# Editing a minibinder against a DUF3883 domain-containing protein

The surface that the binder covers on this DUF3883 domain-containing protein is built mainly from a helix near the N-terminus and a β-strand near the C-terminus, along with neighboring loops. It mixes aromatic and aliphatic side chains with polar and charged ones.

Target sequence: MIESKAIEFVAKYYQNLGYSVIDRQKDNVGYDLLVENSIEKLHIEVKGTSGPDRRFFLSRNERRKSEEIPEWRLALVSSALSKPRMKIYTASEMERAFSFDAKCWECTENNQDTSL

Starting design, a helical minibinder of 94 residues: SEKEELKKLIKMVKEVIEELDTGKNPKDKIRALMNAFHDAIIRGLEVSAEMINLLAALRKAIKKADKENEEKAAKEIKKVLKKLLKELEEELED

This is the structural model for those sequences.
Amino acid sequence: MIESKAIEFVAKYYQNLGYSVIDRQKDNVGYDLLVENSIEKLHIEVKGTSGPDRRFFLSRNERRKSEEIPEWRLALVSSALSKPRMKIYTASEMERAFSFDAKCWECTENNQDTSL
Amino acid sequence: SEKEELKKLIKMVKEVIEELDTGKNPKDKIRALMNAFHDAIIRGLEVSAEMINLLAALRKAIKKADKENEEKAAKEIKKVLKKLLKELEEELED
């Protein structure tokens, strides 16, 4: 609900400016929207919050994509279900604006010696 | 800064409104204003849903002006711009 409202909001913004907007959420490409006009082509990762706080979860793959793709953008939609406000960040702006806390580990059993 | 971006946009909106008041049809300046908004948003200007809705209304009004009655379209564009100006000035005060 929050995420779909945020994506709809960002998509509407770019559509109203004449960009083509392609929803890539189901394509396993590491971003939510591809937006393109005659000048630029952007990979938009959308994050939504229910309140005014700008806090979100970013997966390892999403962060890696932000580091690899210069056209990557974060579109953060706060208060998504009430009075939505949008702010767009480049990857470098995101790195400066937010504190990043690791929240999980991927754990894989070793293939050879399993004696502990 | 966000305040400097807001001041620039406010000045552009006021200039377009003044041209409309003198009977001119400043289509190129209105399109430049919309581009300046997008550039400001890309540079990090935070925007409300109301501002985005007003930009959408402005784009629709410009399309109508290209194909229909110029005087009626100018009135609609001016109405949208005055609402946009109010929203920008409220943001600047915050």
């Amino acid at each position: 609900m929050i995420e779909s409202k945020a994506i709809e909001f960002v998509a509407k913004y770019y559509q109203n400016l004449g960009y083509s907007v392609i929803d890539r959420q189901k394509d396993n490409v590491g971003y939510d929207l591809l937006v393109e006009n005659s000048i630029e082509k952007l990979h938009i990762e959308v994050k939504g919050t229910s309140g005014p706080d700008r806090r979100f979860f970013l997966s390892r793959n999403e962060r890696r994509k932000s580091e690899e793709i210069p056209e990557w953008r974060l579109a953060l939609v706060s208060s998504a279900l009430s009075k939505p406000r949008m702010k767009i960040y480049t990857a470098s702006e995101m790195e400066r604006a937010f504190s990043f806390d690791a929240k999980c580990w991927e754990c894989t059993e070793n293939n050879q010696d399993t004696s502990l | 800064s966000e305040k400097e971006e807001l001041k620039k946009l406010i000045k552009m909106v006021k200039e377009v409104i003044e041209e409309l008041d003198t009977g001119k049809n400043p289509k190129d300046k209105i399109r430049a204003l919309m581009n300046a908004f997008h550039d400001a948003i890309i540079r990090g200007l935070e925007v409300s849903a109301e501002m985005i809705n007003l930009l959408a209304a402005l784009r629709k009004a410009i399309k109508k002006a290209d194909k229909e009655n110029e005087e009626k379209a100018a009135k609609e564009i001016k109405k949208v711009l005055k609402k946009l100006l109010k929203e920008l000035e409220e943001e600047l005060e915050d």

All structures here are models, and all effects on binding are predicted from them rather than measured. The starting design cannot be placed on the target with confidence. Each variant makes one edit to the best design so far and is compared with that design.

## Variant 1: Ile41Ala

Ile41Ala, in the binder's second helix, scores above the starting design. The binder now has a defined placement, with Ala41 just grazing the target's Tyr13 and Ile88. There are no reliable earlier contacts to compare, but alanine adds so little contact that the gain may come from removing bulk that keeps the surfaces apart. The edit is carried forward.

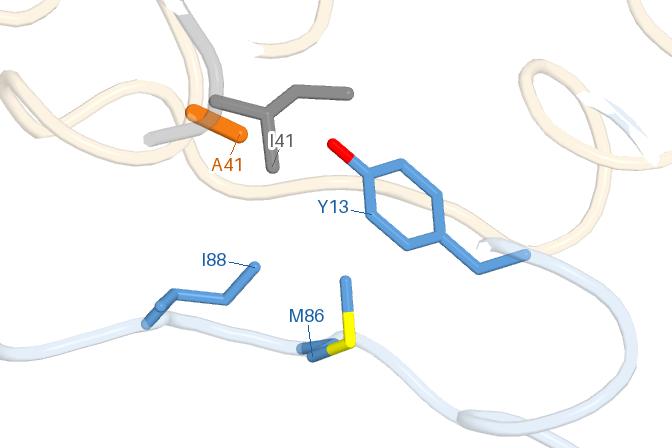
Ile41Ala beside target Tyr13, Met86 and Ile88, with the old side chain in gray, the new one in orange and the target's residues in blue. These views use one predicted model apiece and draw its polar contacts as dashes; the text counts only contacts that most of the models share.

## Variant 2: Val47Ala

Val47Ala comes out far behind in the prediction. In the loop between the binder's second and third helices, Val47 rests against the target's Tyr13 and Met86 and forms a backbone-to-backbone hydrogen bond with Met86. With alanine, the model no longer places the binder reliably. Valine's methyl groups probably anchor the loop against the target, and valine stays.

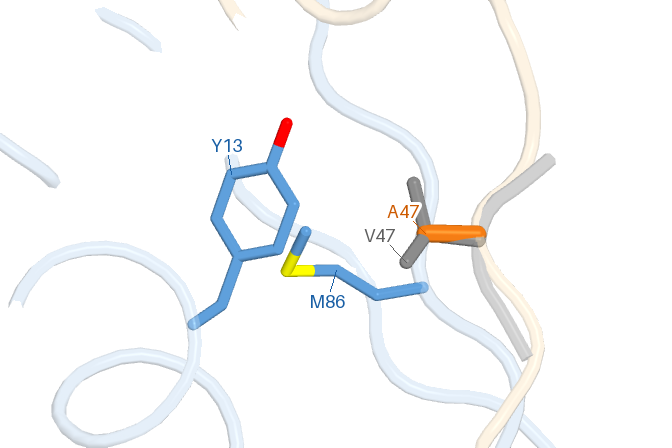
Val47Ala with target Tyr13 and Met86.

## Variant 3: Leu55Thr

Predicted binding is essentially unchanged by Leu55Thr, in the third helix. Leucine lies against the target's Leu17, whereas the shorter, more polar threonine only brushes the target's Asn16. Elsewhere, binder His38 gains a hydrogen bond to target Tyr19 and binder Ala41 settles against target Tyr13, which may offset the lost hydrophobic contact. The edit is not kept.

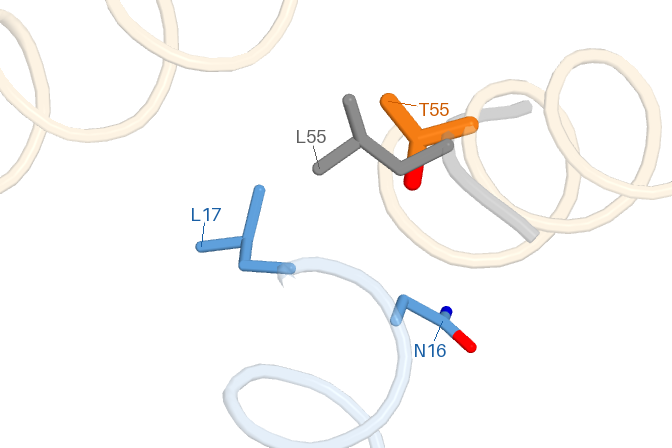
Leu55Thr with target Asn16 and Leu17.

## Variant 4: Glu50Pro

Glu50Pro scores level with the best design so far. Glu50, near the start of the third helix, has only a glancing contact with the target's Lys83. Proline makes no lasting contact, though binder Ser48 now meets target Arg85. Proline is often tolerated in a helix's first turn, and the glutamate has little interaction to lose. Glu50 is retained.

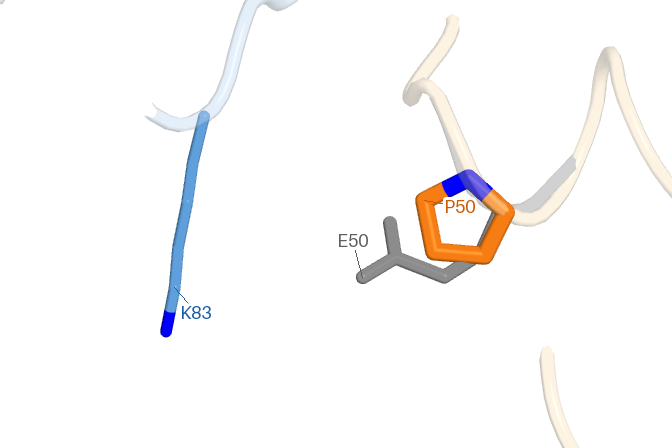
Glu50Pro with target Lys83.

## Variant 5: Ile52Leu

The calculation favors Ile52Leu. Both residues, in the third helix, nestle against the target's Phe9, Lys12 and Tyr13. The hydrogen bond from this position's backbone to target Asn16 disappears, while binder Arg59 gains one to the backbone of target Gln15.

Leucine branches farther from the backbone than isoleucine and suits helices better, so it may fit the same patch more comfortably, although the contacts alone do not establish the cause. Leu52 joins Ala41 in the best design so far.

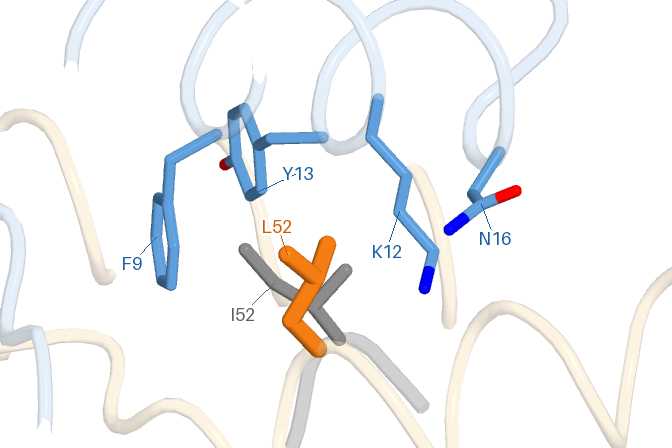
Ile52Leu with target Phe9, Lys12, Tyr13 and Asn16.

## Variant 6: Val47Ala

Made with Leu52 in place, Val47Ala scores far below the best design so far. Valine has the same contacts as before, against the target's Tyr13 and Met86 and with the Met86 backbone, and alanine again leaves the binder's position uncertain. Leu52 apparently cannot make up for the shortened loop side chain, so Val47 remains.

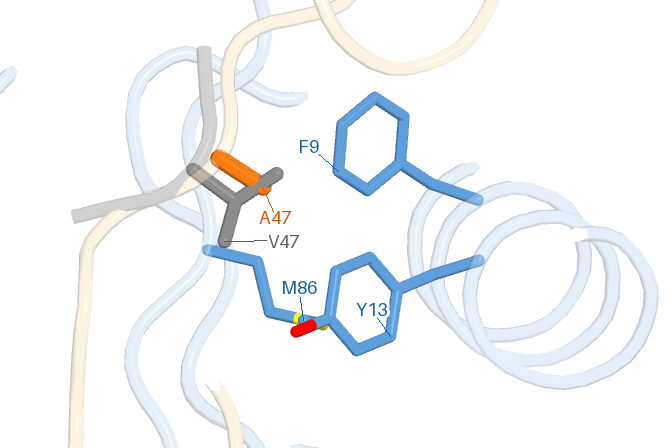
Val47Ala with target Phe9, Tyr13 and Met86.

## Variant 7: His38Glu

His38Glu, in the second helix, reduces predicted binding. Histidine sits among the target's Tyr13, Tyr14 and Leu17 and hydrogen-bonds to Tyr14 and Tyr19. Glutamate keeps the bond to Tyr19 and lies against that residue and Leu17, but it loses Tyr13 and Tyr14 and brings a negative charge near the target's Glu40. Repulsion and the loss of a ring in aromatic surroundings are both plausible causes.

Binder Glu46 also loses its packing with target Arg85. New contacts from binder Phe37, Val47 and Leu52, to target Tyr13, Phe9 and Asn16 respectively, do not compensate. His38 stays.

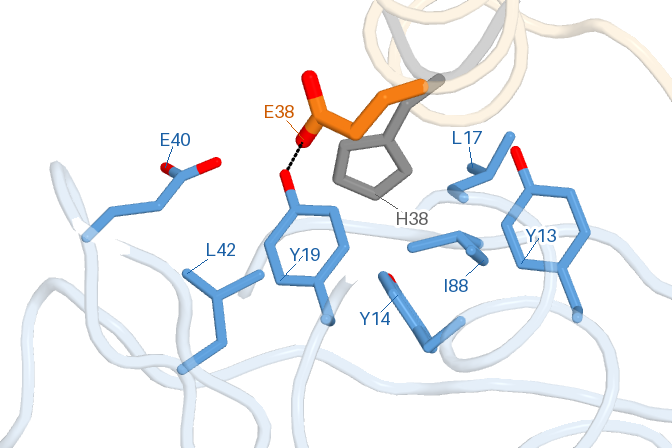
His38Glu with target residues including Tyr13, Tyr14, Leu17, Tyr19 and Glu40.

## Variant 8: Ala56Gly

Ala56Gly comes out ahead in the prediction. Ala56, in the third helix, lightly touches the target's Lys12 and Asn16, and glycine keeps only the faint contact with Asn16. A turn away, the backbone of binder Leu52 gains a hydrogen bond to target Asn16. Glycine usually costs helix stability, but removing the methyl group may give Asn16 room to reach that backbone. The edit is carried forward with Ala41 and Leu52.

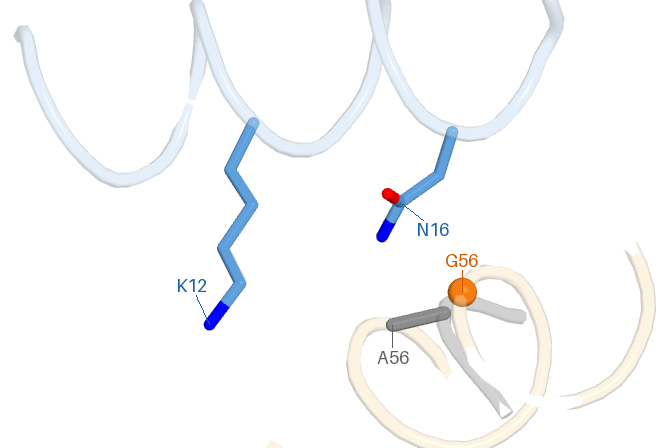
Ala56Gly with target Lys12 and Asn16.

## Variant 9: Leu55Met

Leu55Met is neither favored nor disfavored by the calculation. In the current model, binder Leu55 leans on the target's Tyr13, and the longer, more flexible methionine reaches both Tyr13 and Leu17. The extra contact brings no clear benefit. Together with the threonine result, this suggests that position 55 tolerates quite different side chains. Leucine is retained.

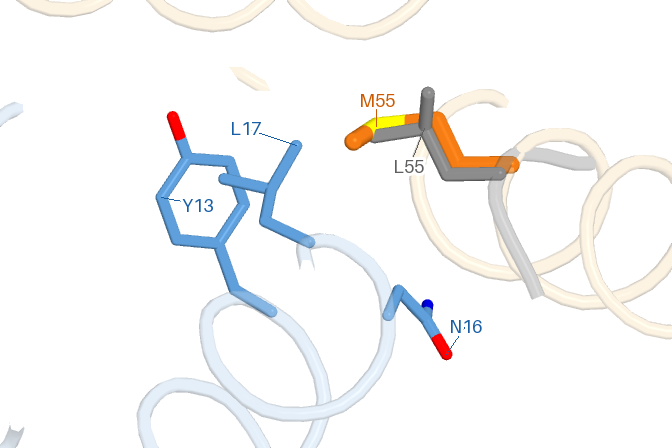
Leu55Met with target Tyr13, Asn16 and Leu17.

## Variant 10: Ala49Trp

With Ala49Trp, predicted binding stays about the same. Ala49, at the start of the third helix, sits against the target's Pro84 and shares a backbone-to-backbone hydrogen bond with it. Tryptophan preserves both interactions and extends to target Phe9 and Lys83. Binder Val47 also reaches Phe9, and binder Glu50 forms a salt bridge with Lys83. The contacts do not explain why these additions earn nothing, and the edit is set aside.

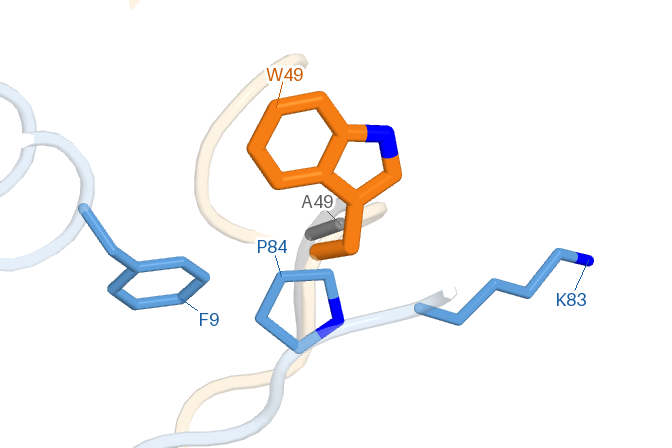
Ala49Trp with target Phe9, Lys83 and Pro84.

## Variant 11: Ala41Val

Ala41Val improves predicted binding. Where alanine only skims the target's Tyr13 and Ile88, valine makes full contact with both. Binder Val47 gains contact with target Phe9 and binder Asn53 hydrogen-bonds to target Lys12, while binder His38 loses its packing with target Tyr14.

The site seems to have limited room, which alanine underfills and isoleucine may overfill, although isoleucine is seen only in the starting background. The best design so far now carries Val41, Leu52 and Gly56.

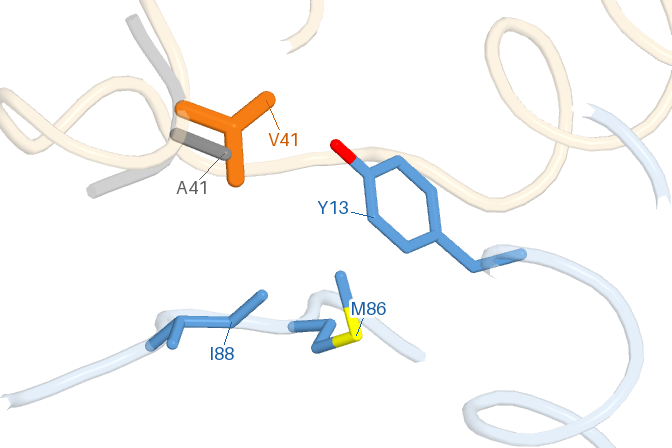
Ala41Val with target Tyr13, Met86 and Ile88.

## Variant 12: Asn35Val

Asn35Val comes out even in the prediction. Neither asparagine nor valine at this second-helix position keeps up any contact with the target. A more hydrophobic side chain presumably has nothing to offer without a partner surface to bury against. Asn35 is left in place.

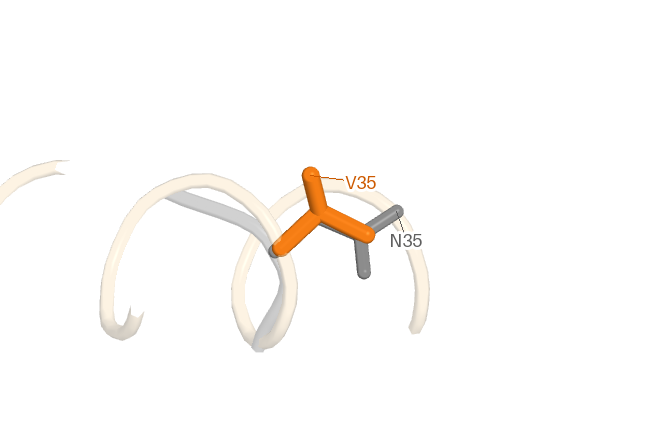
Asn35Val, with no target residue near enough to be drawn.

## Variant 13: Val47Ala

In the design containing Val41 and Gly56, Val47Ala is disfavored by the calculation, though less severely than before. Valine now contacts the target's Phe9, Tyr13 and Met86. Alanine loses all of that packing but keeps the backbone hydrogen bond with Met86. Binder Phe37 and His38 gain contact with target Tyr13 and Tyr14 respectively, while binder Leu55 loses Tyr13.

The binder keeps a defined placement this time, perhaps because the rest of the interface now supports it better. The backbone bond alone appears insufficient, and valine stays.

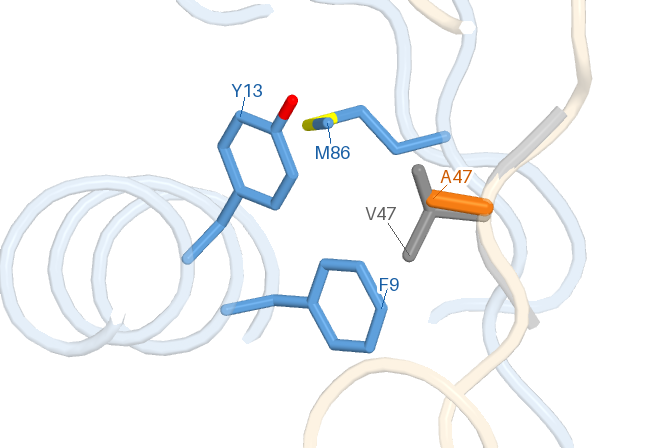
Val47Ala with target Phe9, Tyr13 and Met86.

## Variant 14: Arg59Lys

Arg59Lys scores about the same as the best design so far. Arginine, farther along the third helix, lies against the target's Asn16. Lysine does too, and adds a hydrogen bond to the backbone of target Gln15. Both side chains are long and positively charged, and they seem interchangeable beside this polar end of the target's helix. Arg59 is retained.

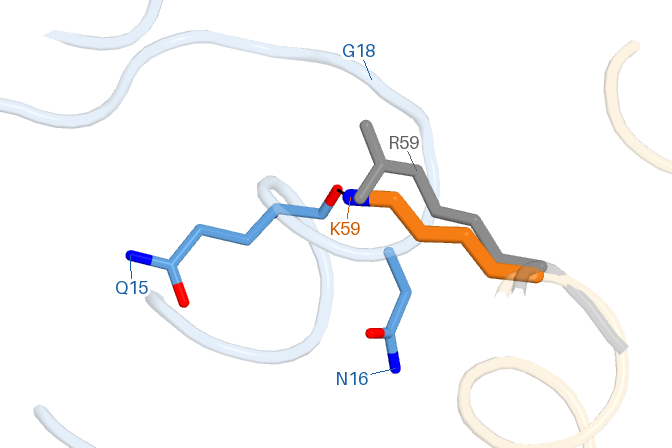
Arg59Lys with target Gln15, Asn16 and Gly18.

## Variant 15: Val47Tyr

Predicted binding is greatly reduced by Val47Tyr. Valine fits against the target's Phe9, Tyr13 and Met86 while its backbone pairs with Met86, but with tyrosine the model finds no dependable arrangement of the complex. The large ring probably cannot fit while the loop stays close enough for that pairing. Given the alanine results, the site appears sensitive to both too little and too much bulk. The edit is dropped.

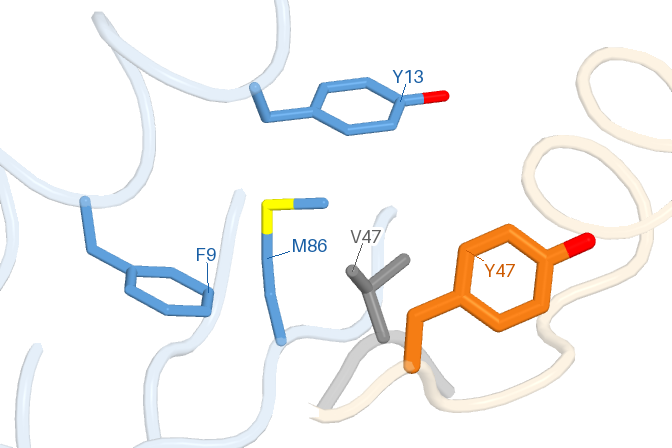
Val47Tyr with target Phe9, Tyr13 and Met86.

## Variant 16: Glu2Lys

Glu2Lys leaves predicted binding essentially unchanged. Glu2, in the binder's first helix, is only in marginal contact with the target's Arg85, and lysine has no persistent partner on the target. Reversing a charge near an arginine could be costly, but this position is probably too peripheral to matter. The glutamate stays.

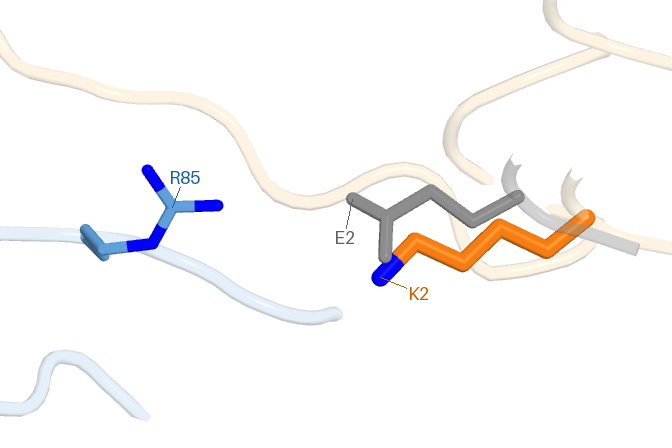
Glu2Lys with target Arg85.

## Variant 17: Ala49Val

The calculation shows no clear preference between Ala49Val and the best design so far. Valine keeps alanine's contact and backbone hydrogen bond with the target's Pro84, and it also reaches target Phe9. As with tryptophan, extra hydrophobic surface here yields no evident gain. Ala49 remains.

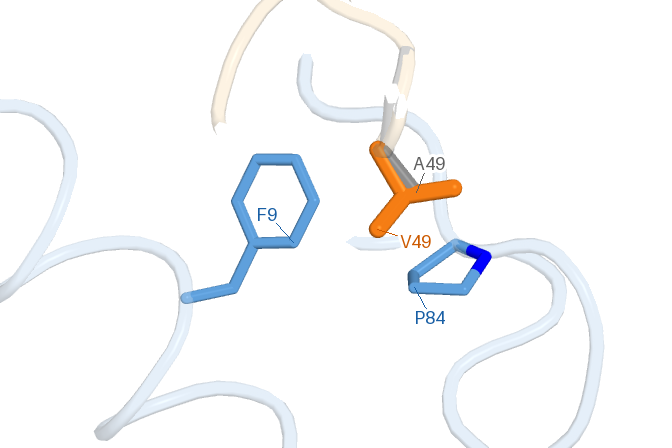
Ala49Val with target Phe9 and Pro84.

## Variant 18: Ala49Gly

Ala49Gly also comes out level in the prediction. Glycine gives up alanine's packing against the target's Pro84 but preserves the backbone hydrogen bond. Glycine, alanine, valine and tryptophan all share that bond and fare alike, which suggests that whatever this position contributes comes mainly from its backbone. The edit is not kept.

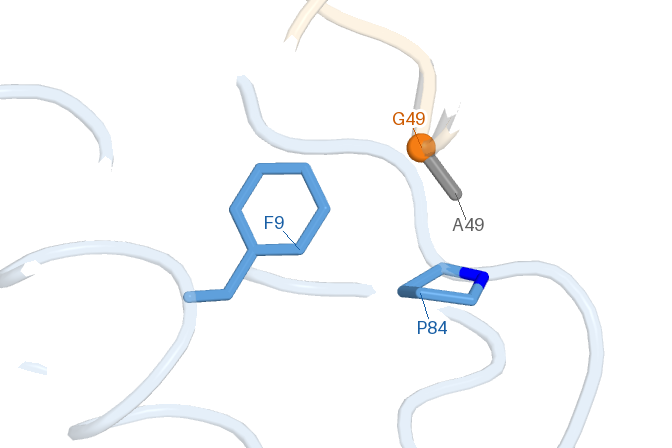
Ala49Gly with target Phe9 and Pro84.

## Variant 19: Val47Thr

Val47Thr scores below the best design so far. Threonine has nearly valine's shape and keeps the same contacts with the target's Phe9, Tyr13 and Met86, including the backbone hydrogen bond. The likely difference is chemical: a hydroxyl replaces a methyl group in largely nonpolar surroundings, where it must shed water with no new hydrogen bond to the target in return. Valine is retained.

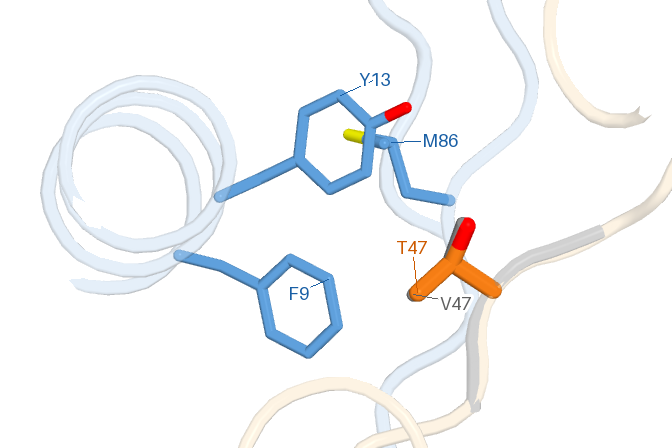
Val47Thr with target Phe9, Tyr13 and Met86.

## The final design: Ile41Val + Ile52Leu + Ala56Gly

The best design overall is variant 11, which reaches Val41 by way of alanine. It scores far above the starting design, and its interface is predicted with confidence.

Final sequence: SEKEELKKLIKMVKEVIEELDTGKNPKDKIRALMNAFHDAVIRGLEVSAEMLNLLGALRKAIKKADKENEEKAAKEIKKVLKKLLKELEEELED

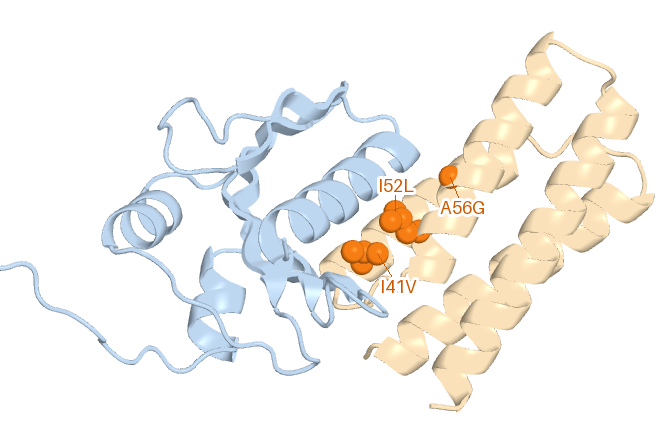
The whole final complex, with the target in pale blue, the binder in pale orange and the side chains that differ from the start as orange spheres.

## What this target wants from a binder

The predictions favor closely fitted hydrophobic side chains around the target's Tyr13. Binder position 47 is the most sensitive of those edited: valine covers target Phe9, Tyr13 and Met86, and smaller, much larger and more polar replacements all fall behind. The preferred residues nearby are valine at binder position 41, against target Tyr13 and Ile88, and leucine at position 52, against target Phe9, Lys12 and Tyr13. Glycine is favored over alanine at binder position 56, possibly to leave space for target Asn16.

Polar interactions surround this core. The backbones of binder residues 47 and 49 hydrogen-bond to those of target Met86 and Pro84. Histidine is favored over glutamate at binder position 38, where in the final model it lies against target Tyr13 and Leu17 and hydrogen-bonds to Tyr13 and Tyr19. Binder Glu46 forms salt bridges with target Arg54 and Arg85, and binder Glu91 with Arg85. Binder Asn53 hydrogen-bonds to target Lys12, and binder Met34 covers target Leu17. These last residues are never edited, so their individual importance is unknown.

Binder positions 2, 35, 49, 50, 55 and 59 accept the replacements tried with little predicted effect, even when contacts are added. The predictions argue against crowding position 41, against changing the size or polarity of Val47, and against placing a negative charge at position 38 near the target's Glu40.